# Shaping a nanobody against a Nocardia STAS domain-containing protein

A glutamate projects from a helix of this target, a STAS domain-containing protein from Nocardia, placing a negative charge beside leucine and valine side chains. The binder is a 113-residue nanobody, numbered sequentially rather than by an antibody scheme. Every structure and every effect on binding here comes from computation, not experiment.

Target sequence: MQGPRRKGLDGMGQQWSGFEIATEARDTAVVVTAAGEVDMVTAVRLREALDAAQRTSGIPTVLDLSRIDFFDSSGLEVLVDLHHRARLRVVASAAVRRPLGVTGLDRVLDVYDDLAAALAG

Starting nanobody: EVQLVESGGGVVQPGGSLRLSCVASRINFSATFMAWYRQTPGNQRDWLATITTYSRAVYADSVKGRFTVSRDNAKNTVYLQMNSLRPEDTALYYCRDAFNDYWGQGTLVTVSS

Backbone model:
């Protein structure tokens, strides 16, 4: 369950970005893995990947945020919006768990400590 | 300095309704999540609901379907519409700026038959 590691530049051609995102379809889930920082700019890419993953009918989407170093309100908006649409399982780093906890979202989202747990569902 | 002022509390019979308001000042209200909590004597504050900057809401199971949170960014105000109130809803109700850990002073709701 290896997502891509950090890249210095990510197809944007103009700015160095530490944000990486990859999607892998598996037999029982679509796994979206992100690393680096989720902010107002990169949350757009996170939303696009999750929208695409959730169009795969019949299987859950697992969002692996275990390698996210920073996660702000823009990222939380993505999770809330997608939570209302369909089931989303989230693997969370400490940097993600903190904003989930202070907003109460950890009590309504399906949050897991590691990818294996999220896949077993 | 930041101020959050709750109002709208009072005494109501079971099955009744109340609408609480929380007016915020000196915060970037439209850029933060707002939350409602309640507290009974001798207990910790219980989370009830959070509303995002785009007015998407999540609720604790104990109030889902009965309470509705909303916001008016032009008035720097978050609301809690409480319907089908029960005696166990009796508490001091607080609003909170979730990201900056600012709290109001609370407004008392008493549900008494």
């Amino acid at each position: 369950m290896q997502g891509p590691r950090r890249k210095g530049l990510d197809g944007m051609g103009q700015q160095w970005s530490g944000f990486e995102i990859a999607t892998e379809a598996r037999d029982t889930a679509v796994v979206v893995t992100a690393a680096g920082e989720v902010d107002m700019v990169t949350a757009v890419r996170l939303r696009e990947a999750l929208d695409a993953a959730q169009r795969t009918s019949g299987i859950p989407t697992v969002l692996d945020l275990s390698r996210i170093d920073f996660f702000d309100s823009s990222g939380l908006e993505v999770l809330v919006d997608l939570h209302h649409r369909a089931r989303l399982r989230v693997v969370a780093s400490a940097a993600v768990r903190r904003p989930l906890g202070v907003t109460g979202l950890d009590r309504v989202l399906d949050v897991y400590d590691d990818l294996a747990a999220a896949l077993a569902g | 300095e930041v101020q959050l002022v709750e109002s709208g509390g009072g005494v109501v019979q079971p099955g009744g309704s109340l609408r609480l308001s929380c007016v915020a000042s000196r915060i970037n209200f439209s850029a933060t999540f707002m939350a409602w909590y309640r507290q009974t004597p001798g207990n910790q504050r219980d989370w009830l609901a959070t509303i995002t900057t785009y007015s998407r809401a999540v609720y604790a199971d104990s109030v889902k379907g009965r309470f509705t949170v909303s916001r008016d960014n032009a008035k720097n105000t978050v609301y809690l519409q409480m319907n089908s109130l029960r005696p166990e809803d009796t508490a001091l109700y607080y609003c909170r700026d979730a990201f900056n850990d600012y709290w109001g002073q609370g407004t008392l709701v008493t549900v008494s038959s």

At the start, the binder's CDR2 residues T52, T53 and Y54 hydrogen-bond to that glutamate, E77. F33 in CDR1 and F99 in CDR3 lie against target S73, L76 and T103, while framework W47 covers target G104, R107 and V108. Each design is made from, and compared with, the best so far, called the incumbent.

1. Q: Is A98F expected to increase the binder's affinity for the target? A: No; a decrease is expected. In CDR3, alanine rests on target T103. Phenylalanine also reaches target L76, P99 and V102, but neighbouring binder F99 loses its contact with T103, suggesting that the adjacent rings compete for room. The starting design remains the incumbent.

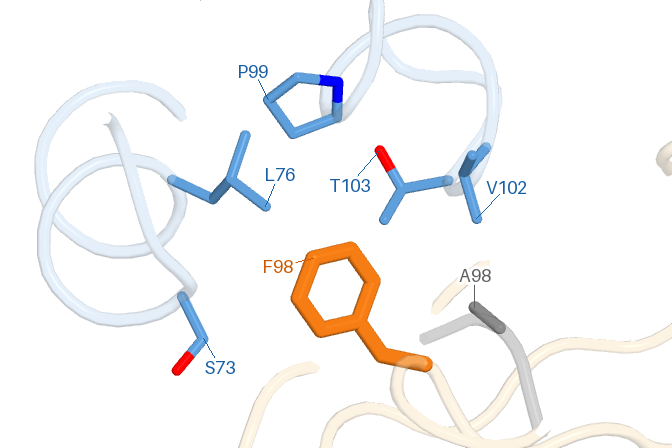
A98F near target L76, P99, V102 and T103, with the old side chain gray, the new one orange and target residues blue. Throughout, dashed lines are the polar contacts of just the one model drawn; the text goes by what most predictions agree on, which may be fewer bonds.

2. Q: Is F99Q affinity-enhancing, affinity-reducing or neutral? A: Neutral, by prediction. The CDR3 ring lies against target S73, L76 and T103, whereas polar glutamine only grazes S73. The contacts do not explain why losing that packing costs so little. F99 stays.

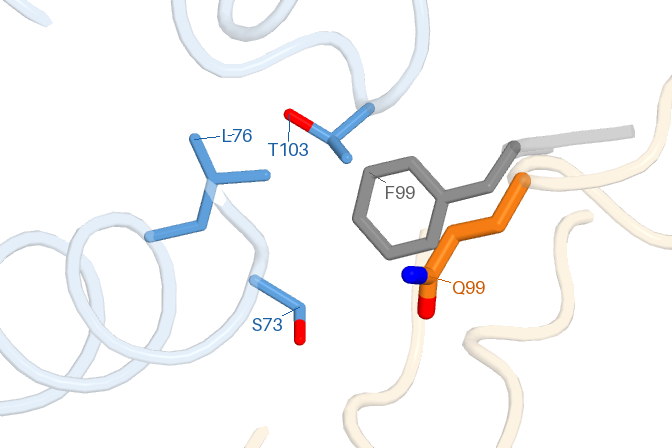
F99Q beside target S73, L76 and T103.

3. Q: Does Y54H rate as positive, negative or null for affinity? A: Null, most likely, in the model. Either CDR2 ring rests against target E77, and a hydrogen bond from histidine replaces the one from tyrosine's backbone. This looks like an even trade, and the incumbent stands.

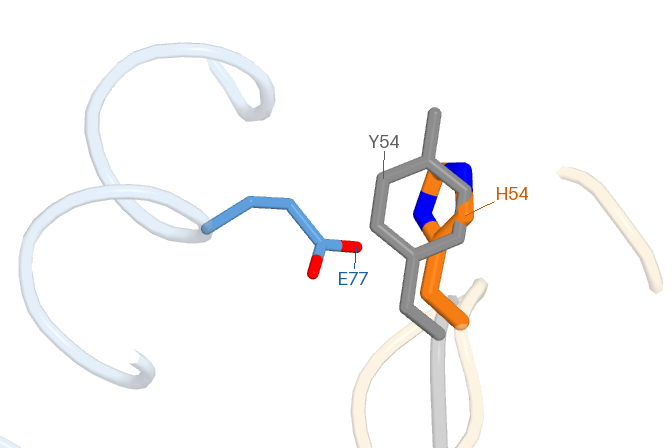
Y54H beside target E77.

4. Q: Is T32S+Y54R expected to increase affinity? A: Yes, an increase is expected. Position 32 in CDR1 has no lasting target contact before or after. Arginine at 54 keeps tyrosine's backbone hydrogen bond and packing with target E77, while bringing its positive charge near that of target R47. These contacts do not explain the gain, and neither substitution can be credited alone. Both enter the incumbent.

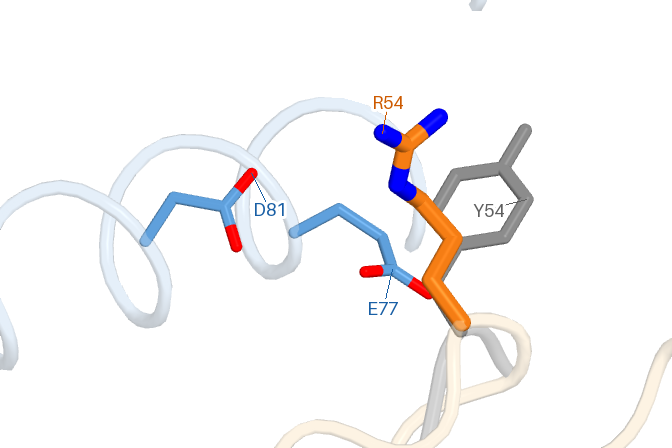
Y54R with target E77 and D81.

5. Q: How should Y59D+F99I be classified? A: As affinity-reducing, by prediction. Position 59 in CDR2 only brushes target V108 with either side chain. Isoleucine at 99 gives up the ring's packing against target S73, L76, V102 and T103, merely skimming S73. Since glutamine shed similar contacts harmlessly, isoleucine's shape or the new charge at 59 may matter. Neither is kept.

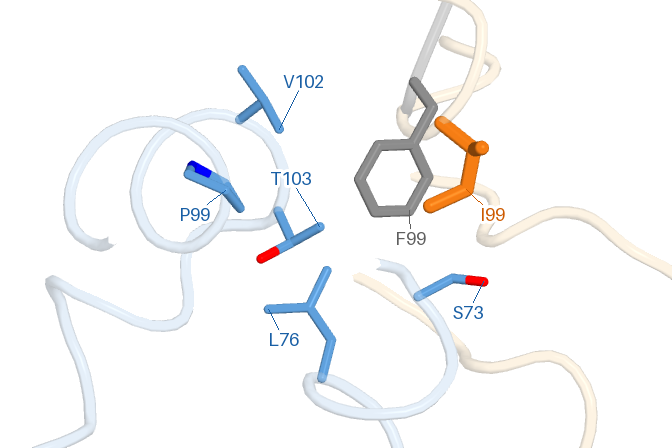
F99I near target S73, L76, V102 and T103.

6. Q: Is F99L positive, negative or null for affinity? A: Positive, the model suggests. Leucine keeps contact with target L76 and T103 while leaving S73 and V102, and binder R96 regains the hydrogen bond to the target V102 backbone that it had at the start. A smaller hydrophobic side chain may let CDR3 settle more comfortably. L99 joins the incumbent.

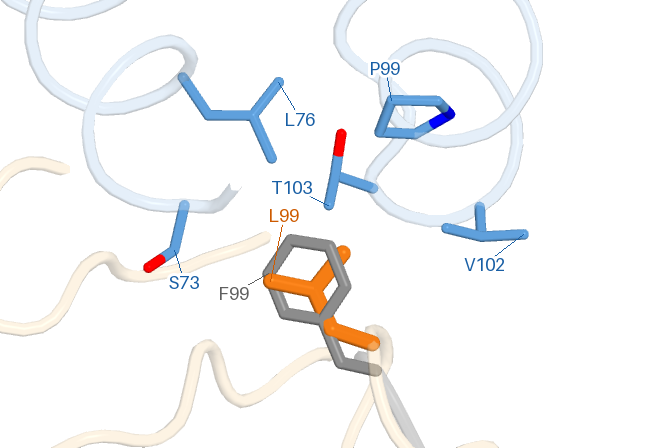
F99L near target L76, V102 and T103.

7. Q: Is T52P expected to raise affinity? A: Yes, a rise is expected. Proline keeps threonine's contact with target V80 but leaves E77. Nearby, binder S55 now hydrogen-bonds to E77 through backbone and side chain and rests on V80. Binder R54 loses its packing on E77 and its closeness to the like-charged target R47, and binder R56 loses its salt bridge to target D81. Proline's restricted backbone plausibly shapes CDR2 around the glutamate. P52 is carried forward.

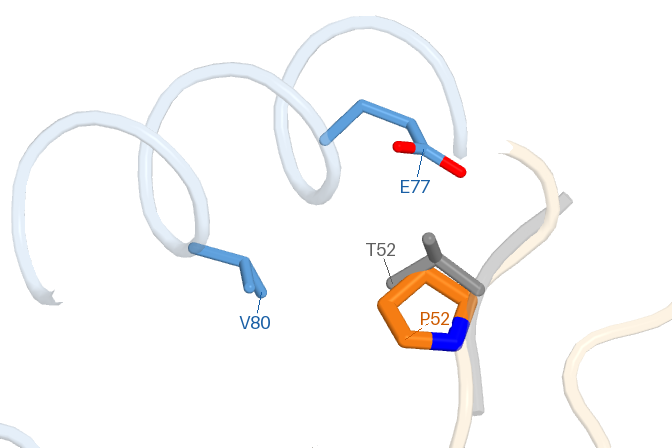
T52P beside target E77 and V80.

8. Q: Is P52L affinity-enhancing, affinity-reducing or neutral? A: Strongly affinity-reducing, as computed. Leucine touches target E77 as well as V80, but the backbones of binder R54 and S55 release E77, and binder T50 stops packing against target T103. Binder R56 gains packing and recovers its salt bridge with target D81, which apparently cannot compensate for a disturbed loop. P52 stays.

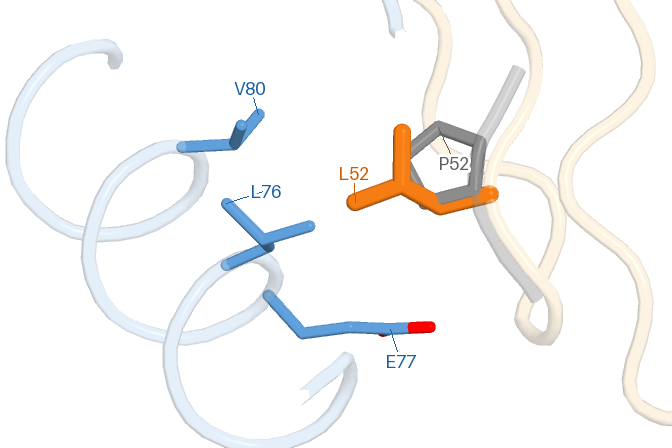
P52L beside target L76, E77 and V80.

9. Q: How does T50S+R96I rate for affinity? A: Negative, most likely, in the model. In CDR2, serine preserves the hydrogen bond to the target T103 backbone but, lacking threonine's methyl group, loses the packing. In CDR3, isoleucine cannot replace arginine's hydrogen bond to the target V102 backbone. Binder W47 and A98 gain packing while V58 and L99 lose some. Either substitution could be responsible, and the incumbent holds.

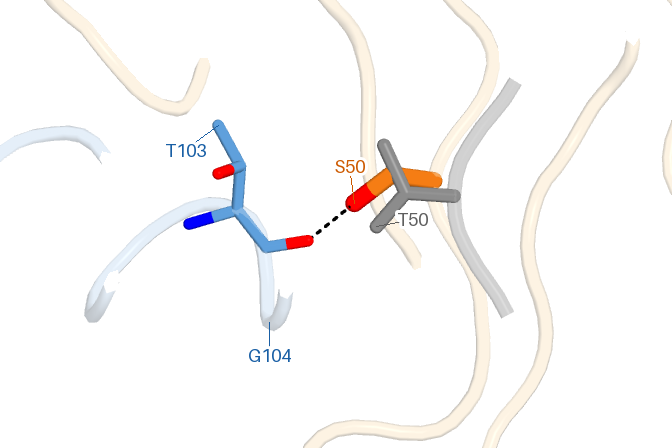
T50S beside target T103 and G104.

10. Q: Is F33H+S55R expected to increase affinity? A: No; a large decrease is expected. In the incumbent, F33 lies across target S73, L76, E77 and T103, and S55 hydrogen-bonds to target E77 and D81. The variant cannot be placed reliably on the target, so blaming the more polar ring or the bulky arginine would be conjecture. Both are dropped.

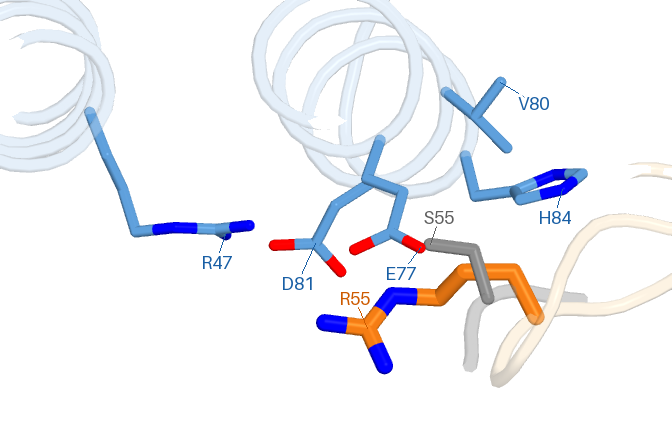
S55R with target R47, E77, V80, D81 and H84.

11. Q: How should F33Y+Y59I be classified? A: As affinity-reducing, by prediction. Tyrosine at 33 adds hydrogen bonds to target S73 and E77 but keeps close packing only with L76 and T103. Position 59 still just brushes target V108. Burying a hydroxyl may cost more than its bonds return, though Y59I could also be the cause. The incumbent is unchanged.

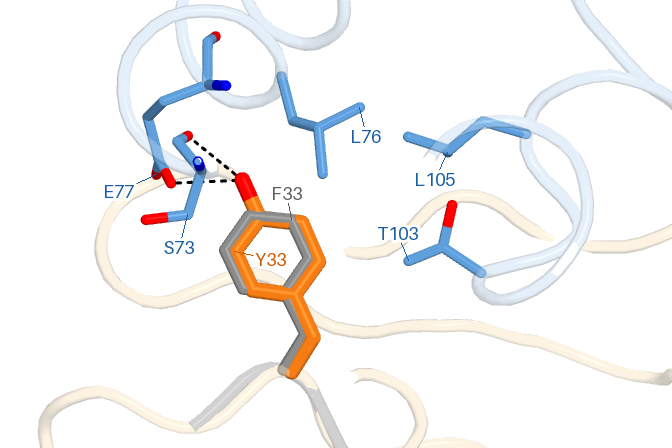
F33Y among target S73, L76, E77 and T103.

12. Q: Is P52M+L99V positive, negative or null for affinity? A: Strongly negative, as modelled. Methionine trades proline's contact with target V80 for S73, L76 and E77, while the shorter valine leaves target L76 and T103 and scarcely reaches V102. Binder R54 and S55 lose their backbone bonds to E77, and binder W47 loses a hydrogen bond to the T103 backbone, although binder R56 bridges to target D81 again. The CDR2 changes resemble those of P52L, but valine may contribute too. Neither is kept.

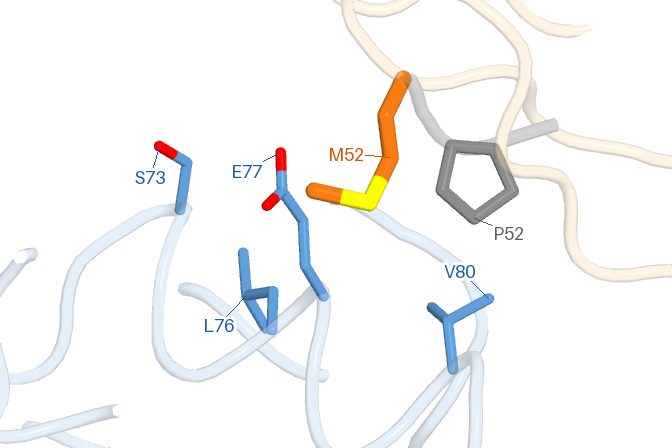
P52M near target S73, L76, E77 and V80.

13. Q: Is F33W+P52T expected to raise affinity? A: No; a fall is expected. Tryptophan exchanges contact with target S73 for V80, which threonine at 52 also touches, as proline did. The backbones of binder T53, R54 and S55 all let go of target E77, while R54 and R56 form salt bridges with target D81. Undoing the proline may account for the loss, leaving tryptophan's own effect uncertain. The incumbent stands.

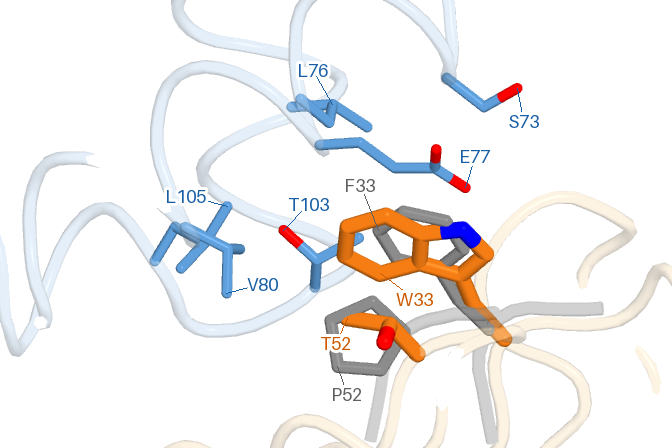
F33W+P52T near target S73, L76, E77, V80 and T103.

14. Q: Is P52L+L99F affinity-enhancing, affinity-reducing or neutral? A: Strongly affinity-reducing, by prediction. Phenylalanine at 99 adds contact with target V102. Leucine at 52 again meets target E77, and binder R54 and S55 again lose their backbone bonds to it. P52L alone gives a large predicted loss, so it probably dominates here. Both are discarded.

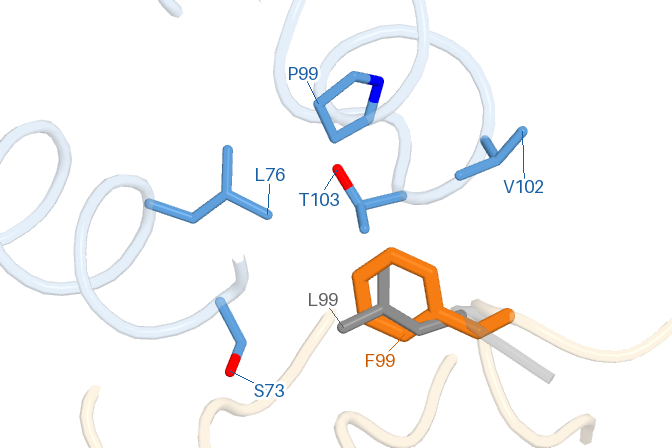
L99F near target L76, V102 and T103.

15. Q: How does F33I+S55G rate for affinity? A: Strongly negative, the model suggests. Isoleucine holds target S73 and L76 but no longer reaches E77 or T103. Glycine forfeits serine's hydrogen bonds to target E77 and D81 and its contact with V80. Binder R54 also loses its backbone bond to E77, perhaps because glycine loosens the loop. The incumbent holds.

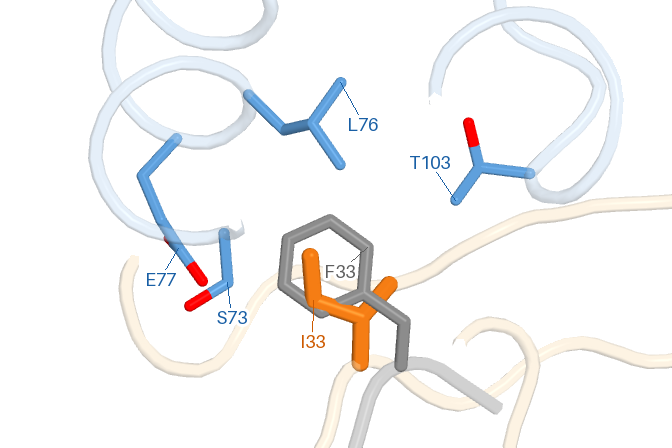
F33I beside target S73, L76, E77 and T103.

16. Q: Is F33I+R56Q expected to increase affinity? A: No; a decrease is expected. In CDR2, glutamine keeps arginine's backbone hydrogen bond and packing with target H84. Isoleucine again misses target E77 and T103, and binder S55 loses its bond to target D81. The missing ring is a plausible cause, and the milder loss than with F33I+S55G suggests that glycine at 55 costs more than glutamine at 56. Neither substitution is kept.

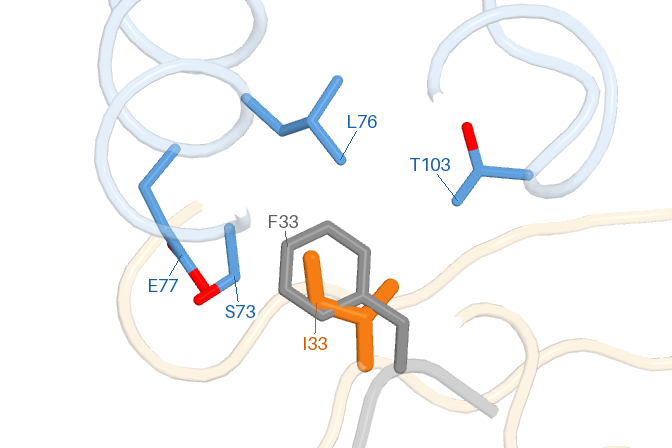
F33I with target S73, L76, E77 and T103.

The best design overall carries T32S+T52P+Y54R+F99L. It is predicted to bind far better than the start, and its interface is modelled with confidence.

Final nanobody: EVQLVESGGGVVQPGGSLRLSCVASRINFSASFMAWYRQTPGNQRDWLATIPTRSRAVYADSVKGRFTVSRDNAKNTVYLQMNSLRPEDTALYYCRDALNDYWGQGTLVTVSS

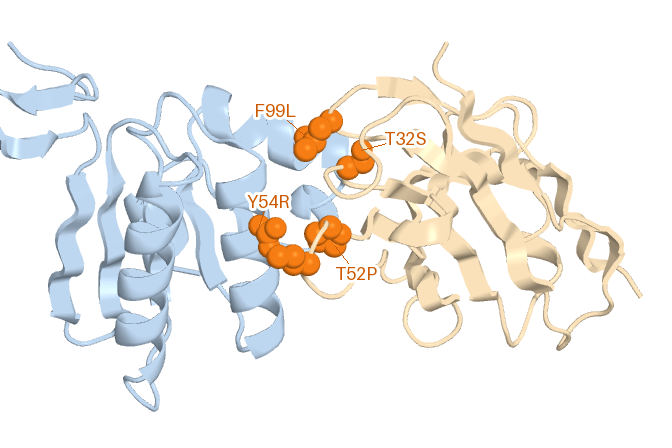
The whole final complex, with the target pale blue, the binder pale orange and side chains that differ from the start as orange spheres.

The predictions favor a binder whose CDR2 surrounds target E77 with hydrogen bonds from the backbone of positions 53 to 55 and the hydroxyls of T53 and S55, with a compact proline at 52 against target V80. They favor phenylalanine at 33, a small alanine at 98 and leucine at 99 over the patch around target L76 and T103. Binder W47, T50 and R96 supply hydrogen bonds to the target backbone at V102 and T103, while binder R56 and A57 hold target H84 and hydrophobic V58 covers target L105 and V108.

The predictions argue against long side chains at binder position 52 and phenylalanine at 98. Less certainly, since those substitutions come in pairs, they discourage replacing F33, T50, S55, Y59 or R96. Above all, they disfavor giving up backbone hydrogen bonds to target E77 in exchange for extra packing or a salt bridge to target D81.